Client: Which surface of the bacterial sulfurtransferase TusA does this nanobody cover?

The target is: MPETNRLAAEGAVLDTSGLACPLPVLKARKALRDVAPGNILTIIATDPASVIDFRHFCDVSGNELVSQTESAGIFTYVIRRGEATAGKR

The starting nanobody is: QVQLVESGGGLVQAGGSLRLSCAASGFTSSTLVMAWFRRAPGKEREFVAAIIPYVGITYYTDSVKGRFTISRDHAKNTVSLQMNSLRPEDTAVYYCARSDRDIRVSREGDYDYWGQGTRVTVSA

Folding the sequences together gives this model.
């Protein structure tokens, strides 16, 4: 069992099932505005291209991709909001 | 037709344990989040714990962290709340809630489906 599975109540869950890239990352970026630094956004997606999109997003935005899993065509991303998520994104 | 039914409430001495269960029936859509909230006498309903069933990711309010465990039983389409080291301040009616859409985990207004509640009383 992942150690990331006991999260604080301040987190959010975003379902982007059925959406094609770039929509999952765009929605996640918007949702992160409502997640305080250090807290978790969990994203559900079904587009396989989202794996590369979320890796790139986290790499350039200062948010941490805590985990990425896939089961039965469902991709799950756990992102911890960074202190400096701003940037001219 | 859709229904959430809580069970397992009761009276227990401080330091004791109880296990609550929430049975879901009549749903045809996939569950995104299941949660437990509680309402103490004279207080507003507050978030306790939540789980994303697909991946087993759980969330807890600080006051129950380390004492309560939310889990899902795949075989019975139920969600349980194991409550250990109970304190008098845990006395409340406990409600099961469900959302099939995006939510902020601790926001009761984001949950669409609710059970009727089960009473937990923790005596000193």
């Amino acid at each position: 069992m992942p150690e990331t599975n006991r999260l604080a109540a301040e987190g959010a869950v975003l379902d982007t099932s059925g959406l094609a890239c770039p929509l999952p990352v765009l929605k996640a970026r918007k949702a992160l505005r409502d997640v305080a630094p250090g807290n978790i956004l969990t994203i559900i997606a079904t587009d396989p291209a989202s794996v590369i999109d979320f890796r790139h997003f986290c790499d350039v935005s200062g948010n941490e991709l805590v985990s990425q899993t896939e089961s039965a065509g469902i991709f799950t991303y756990v992102i911890r909001r960074g202190e400096a998520t701003a940037g001219k994104r | 037709q859709v229904q959430l039914v809580e069970s397992g409430g009761g009276l227990v001495q401080a330091g004791g344990s109880l296990r609550l269960s929430c049975a879901a029936s009549g749903f045809t859509s996939s569950t995104l989040v299941m949660a437990w909230f509680r309402r103490a006498p004279g207080k507003e309903r507050e978030f306790v714990a939540a789980i994303i069933p697909y991946v087993g990711i759980t969330y807890y309010t600080d006051s129950v962290k380390g004492r309560f465990t939310i889990s899902r039983d795949h075989a019975k389409n139920t969600v349980s709340l194991q409550m250990n080291s109970l304190r008098p301040e845990d006395t409340a009616v406990y409600y099961c809630a469900r959302s099939d859409r995006d939510i902020r985990v601790s926001r009761e207004g984001d949950y669409d489906y609710w059970g009727q509640g089960t009473r937990v009383t923790v005596s000193a």

Consultant: It covers an exposed strand around target V13, the loop leading into it, and the neighbouring sheet at T42 and T76. The binder's CDR3 pairs with the target's backbone, while CDR1 and CDR2 pack alongside. Numbering is sequential along each chain, with no antibody scheme. All structures and outcomes here are computed, so experiments might show something different.

Client: Taking the start as the parent, what does L32Y in CDR1 do?

Consultant: Predicted binding is much weaker. Binder L32 rests against target V13 and D15, and with tyrosine there the model finds no reliable pose. The larger ring may not fit against the strand.

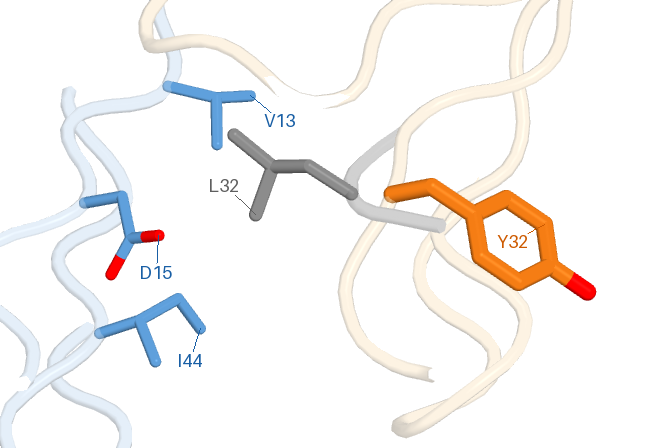
L32Y overlaid on the parent's pose, with the old side chain gray, the new one orange, and target V13, D15 and I44 blue. Dashes in these pictures mark polar contacts in a single prediction; the discussion ignores those that don't recur across predictions.

Client: And I52Y, in CDR2?

Consultant: This mutant is a far poorer predicted binder. The isoleucine makes nonpolar contact with target V13 and T42, whereas the mutant cannot be placed with confidence. That space is probably too snug for a ring.

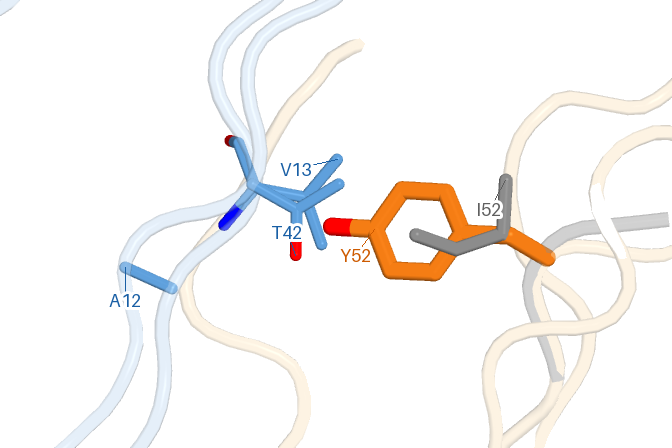
I52Y overlaid on the parent's pose, with target A12, V13 and T42.

Client: What about D102A in CDR3?

Consultant: The predicted effect is strongly negative. Binder D102 lies against target L14 and hydrogen-bonds to the backbone of D15. Alanine's methyl group cannot make that bond, which may be why no dependable pose emerges.

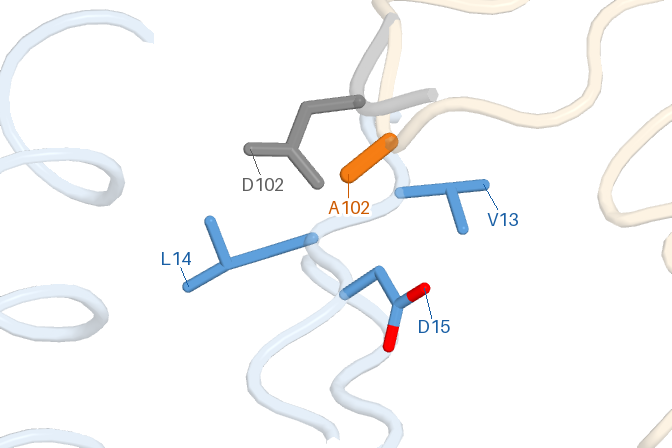
D102A overlaid on the parent's pose, beside target V13, L14 and D15.

Client: How does T58I in CDR2 fare?

Consultant: It is less likely to bind, by the model. Binder T58 shares a backbone hydrogen bond with target L7, while I58 keeps no consistent contact. Isoleucine has the same backbone atoms, so the swap presumably changes how this segment sits.

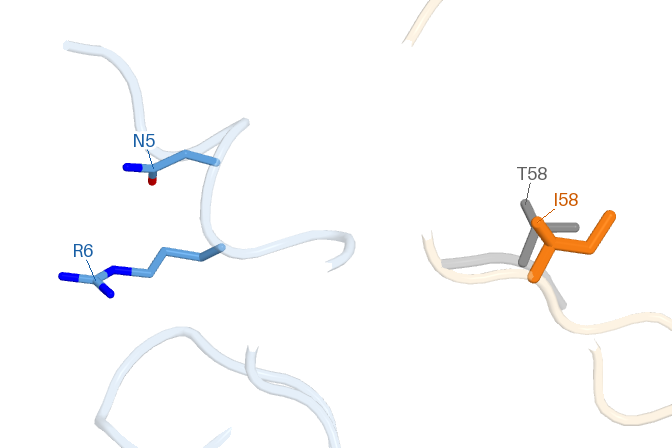
T58I near target N5 and R6.

Client: What happens with S106T in CDR3?

Consultant: Predicted binding is weaker. The serine touches target A9, and the threonine touches E10 instead. The added methyl may nudge the target's loop, though that exchange alone does not explain the loss.

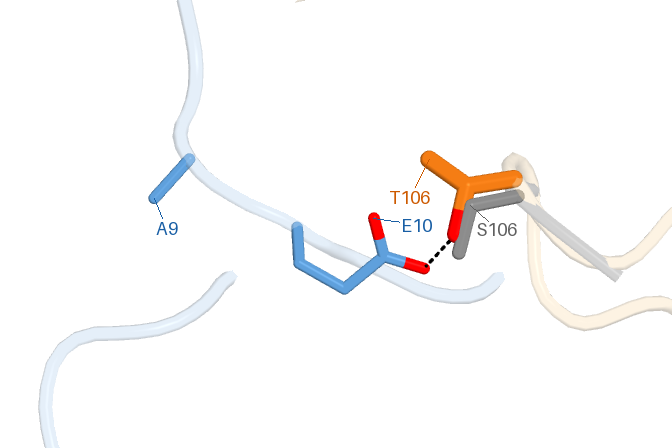
S106T beside target A9 and E10.

Client: And its neighbour, V105F?

Consultant: The predicted effect is negative. Binder F105 keeps valine's backbone hydrogen bond and packing with target G11, and also reaches A12 and V13. Meanwhile, binder I103 gains contact with target V13 and binder Y59 loses it. The ring seems to win its contacts by disturbing existing packing.

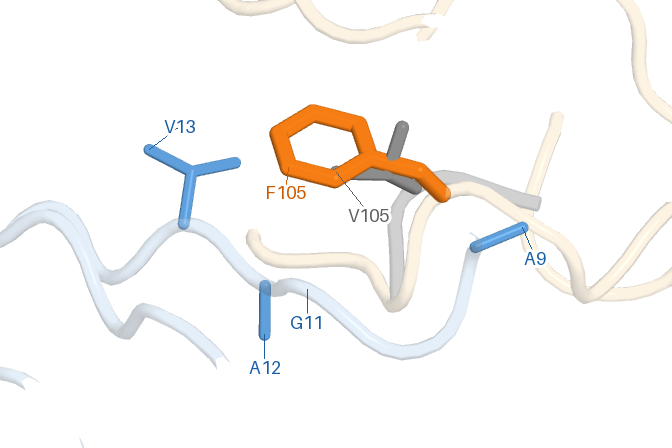
V105F with target A9, G11, A12 and V13.

Client: What does S106R do?

Consultant: It makes a much poorer predicted binder. Serine fits against target A9, but the arginine mutant has no trustworthy pose. Together with the threonine result, this suggests little room beside the target's loop.

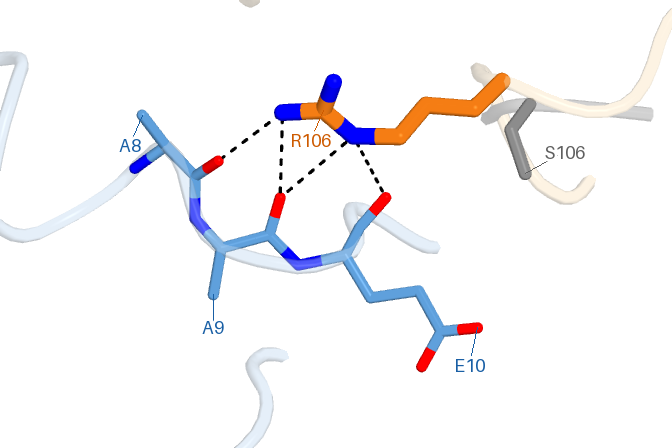
S106R near target A8, A9 and E10.

Client: How about I52L?

Consultant: By the model, this mutant is far less likely to bind. Its placement is uncertain, even though leucine matches the size of the isoleucine that meets target V13 and T42. Since tyrosine also fares badly, isoleucine's particular shape, branched next to the backbone, appears to matter.

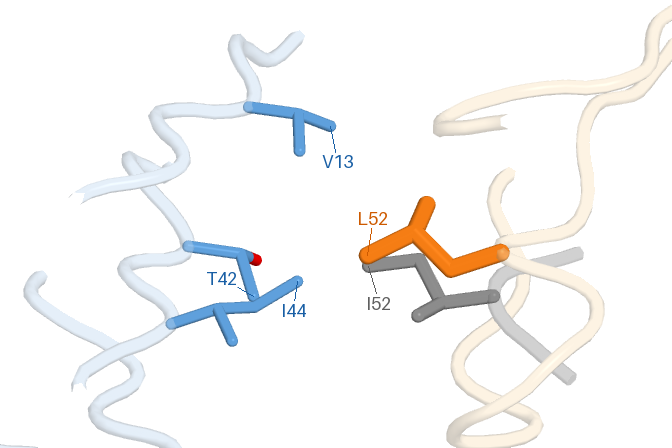
I52L with target V13, T42 and I44.

Client: What about R104V in CDR3?

Consultant: Predicted binding is far weaker. Binder R104 only grazes target G11 and A12, yet the valine mutant yields no reliable pose. Those faint contacts do not explain so large a drop.

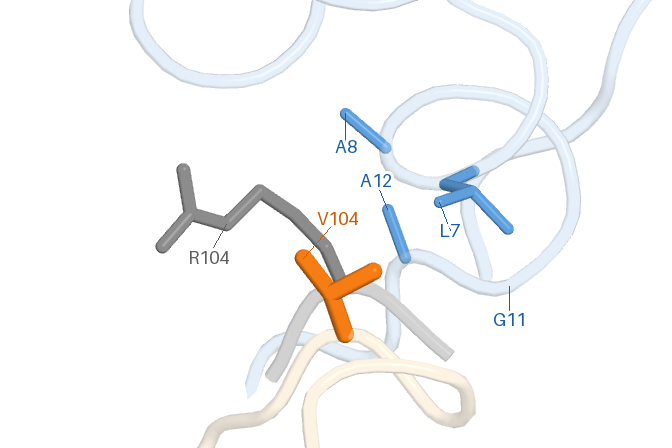
R104V near target L7, A8, G11 and A12.

Client: And Y59K in CDR2?

Consultant: The swap has a large negative predicted effect. Binder Y59 lies against target L7 and V13 and hydrogen-bonds to T42, and with lysine the model cannot settle on a complex. A flexible, charged chain is probably a poor substitute for a flat ring on this nonpolar patch.

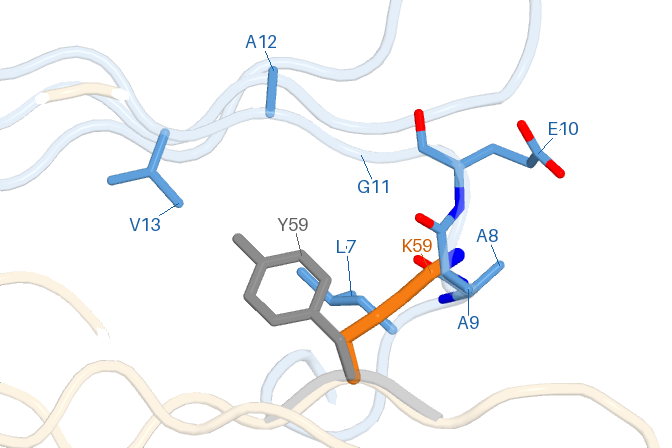
Y59K overlaid on the parent's pose, with target L7 through V13.

Client: What does I103V in CDR3 give?

Consultant: A better predicted binder, which becomes the parent. Binder V103 keeps the backbone hydrogen bond to target V13 and now also packs against that residue. Being one carbon smaller may let it settle closer while keeping the branching that suits a strand.

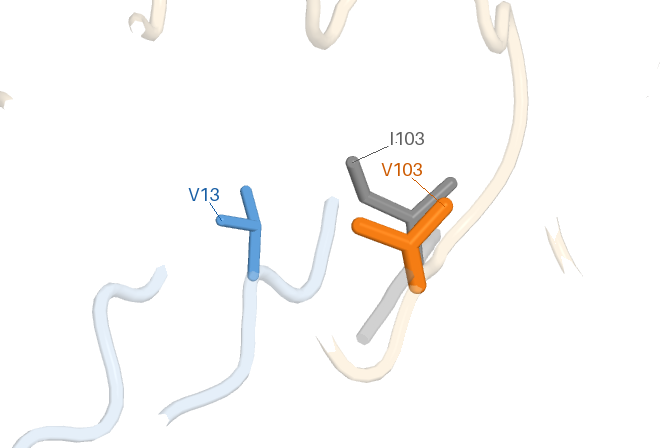
I103V beside target V13.

Client: On that parent, how does R104I fare?

Consultant: It is much less likely to bind, by the model. In this parent, binder R104 reaches target A9 and the helix residue D34, whereas isoleucine meets E10 and A12. The nanobody shifts, and its Y59 loses packing with target V13 and I40 and a hydrogen bond to the A12 backbone. Reaching the helix may help hold the whole pose.

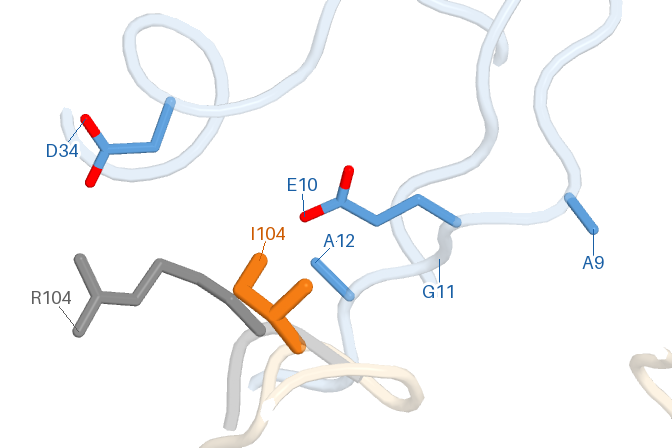
R104I with target A9, E10, A12 and D34.

Client: And V105K?

Consultant: The predicted effect is sharply negative. Binder V105 nestles against target G11 and bonds to its backbone, while the lysine mutant has no convincing pose. Glycine allows a close approach, which likely suits a compact nonpolar group better than a long charged one.

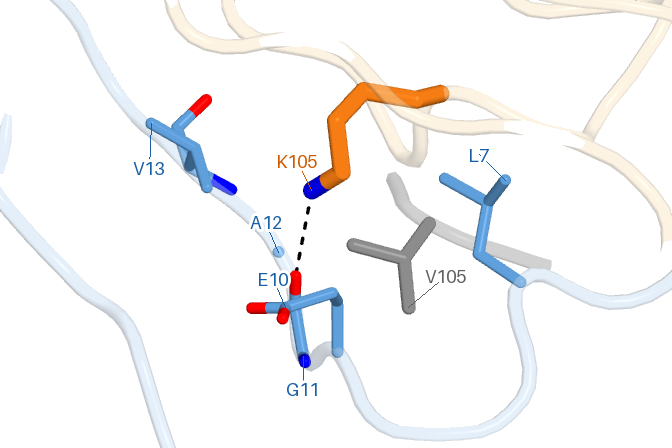
V105K near target E10, G11, A12 and V13.

Client: What does R104V do now that I103V is present?

Consultant: Predicted binding is weaker than the parent's. Valine touches target E10 in place of A9 and D34. The pose moves, and binder Y59 loses its contact with target I40 and its bond to the A12 backbone. Like isoleucine, valine seems too short to reach the helix.

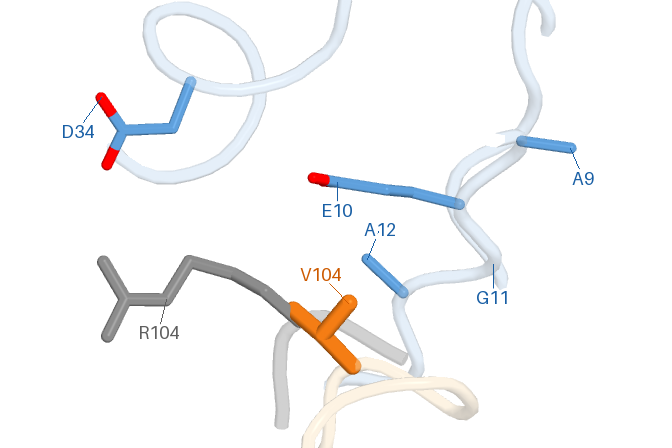
R104V with target A9, E10, A12 and D34.

Client: How about I57W in CDR2?

Consultant: That mutant is a far poorer predicted binder. Isoleucine only brushes target T42, T76 and V78, while tryptophan presses on I40, V66 and V78. As the nanobody shifts, its Y54 gains target I44, and its V55 gains target T42 and V78. But binder Y59 loses target V13, I40 and the A12 backbone bond, which apparently outweighs the new packing.

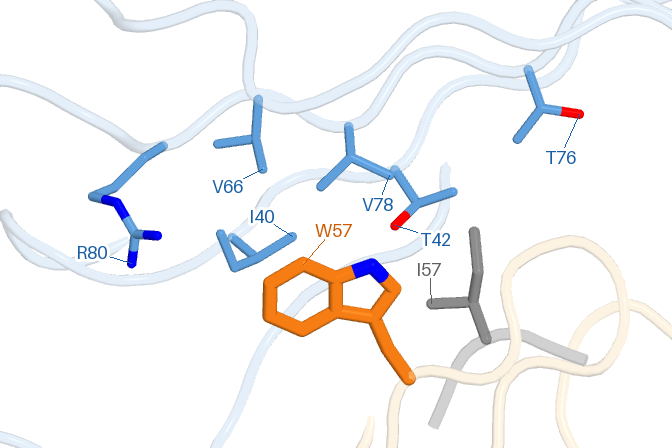
I57W among target I40, T42, V66, T76 and V78.

Client: And R104Y?

Consultant: Predicted binding is stronger, so this mutant becomes the parent. Tyrosine keeps arginine's contacts with target A9 and D34, adds A12, A31 and V35, and hydrogen-bonds to the A31 backbone. Binder R107 also gains a salt bridge to target D34. The ring plausibly fills a nonpolar gap between strand and helix, with a reach that valine and isoleucine lack.

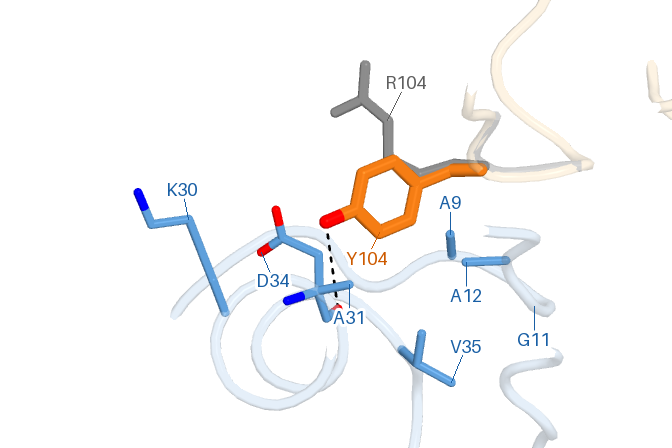
R104Y among target A9, A12, A31, D34 and V35.

Client: With I103V+R104Y in place, what does V105A do?

Consultant: The model makes it far less likely to bind. Binder V105 contacts target E10 and G11 and pairs with the G11 backbone, but the alanine mutant cannot be placed reliably. Alanine could make the same backbone bond, so valine's side chain probably matters too, as the phenylalanine and lysine results suggest.

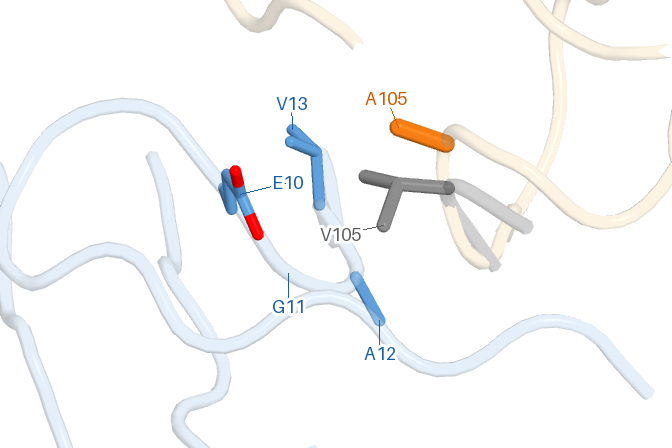
V105A beside target E10, G11, A12 and V13.

Client: What about Y59W?

Consultant: Its predicted effect is negative. Binder Y59 touches target G11, V13 and I40, and hydrogen-bonds to T42 and the A12 backbone. Tryptophan lies against target V13, I40 and T42 but makes neither bond, and binder V105 loses target E10. A ring seems to preserve much of the packing without replacing tyrosine's hydroxyl.

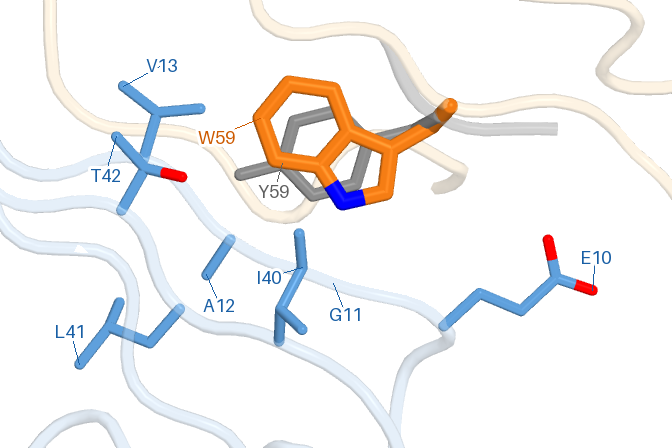
Y59W with target G11, A12, V13, I40 and T42.

Client: Which design comes out best overall?

Consultant: I103V+R104Y, a far better predicted binder than the start, with a confidently modelled interface.

Its sequence is: QVQLVESGGGLVQAGGSLRLSCAASGFTSSTLVMAWFRRAPGKEREFVAAIIPYVGITYYTDSVKGRFTISRDHAKNTVSLQMNSLRPEDTAVYYCARSDRDVYVSREGDYDYWGQGTRVTVSA

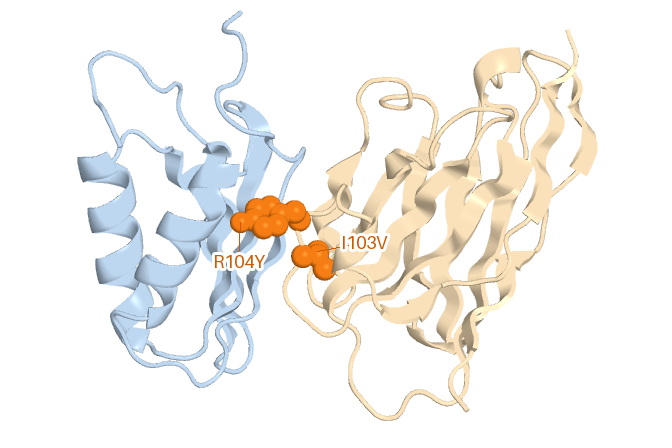
The whole complex, with the target pale blue, the binder pale orange and the I103V+R104Y side chains as orange spheres.

Client: So what does this target want from a binder?

Consultant: The predictions favor a CDR3 that pairs its backbone with target G11 and V13, using compact valines at binder positions 105 and 103. Binder D102 secures one end, bonding to the target's D15 backbone and, in the best design, forming a salt bridge with target K27. At binder position 104, they favor a tyrosine that spans to the target's helix and hydrogen-bonds there, with binder R107 pairing with target D34.

Around target V13, they favor the aliphatic shapes of binder L32 and I52, plus Y59 for both its ring and its hydrogen bonds. Binder positions 58 and 106 do best with their small polar threonine and serine.

They disfavor bulky rings at binder positions 32, 52, 57 and 105, long positive side chains at 59, 105 and 106, short branched ones at 104, and alanine at 102 or 105. Even a close substitute such as leucine at 52 can be costly, and extra contacts appear not to pay when they dislodge binder Y59.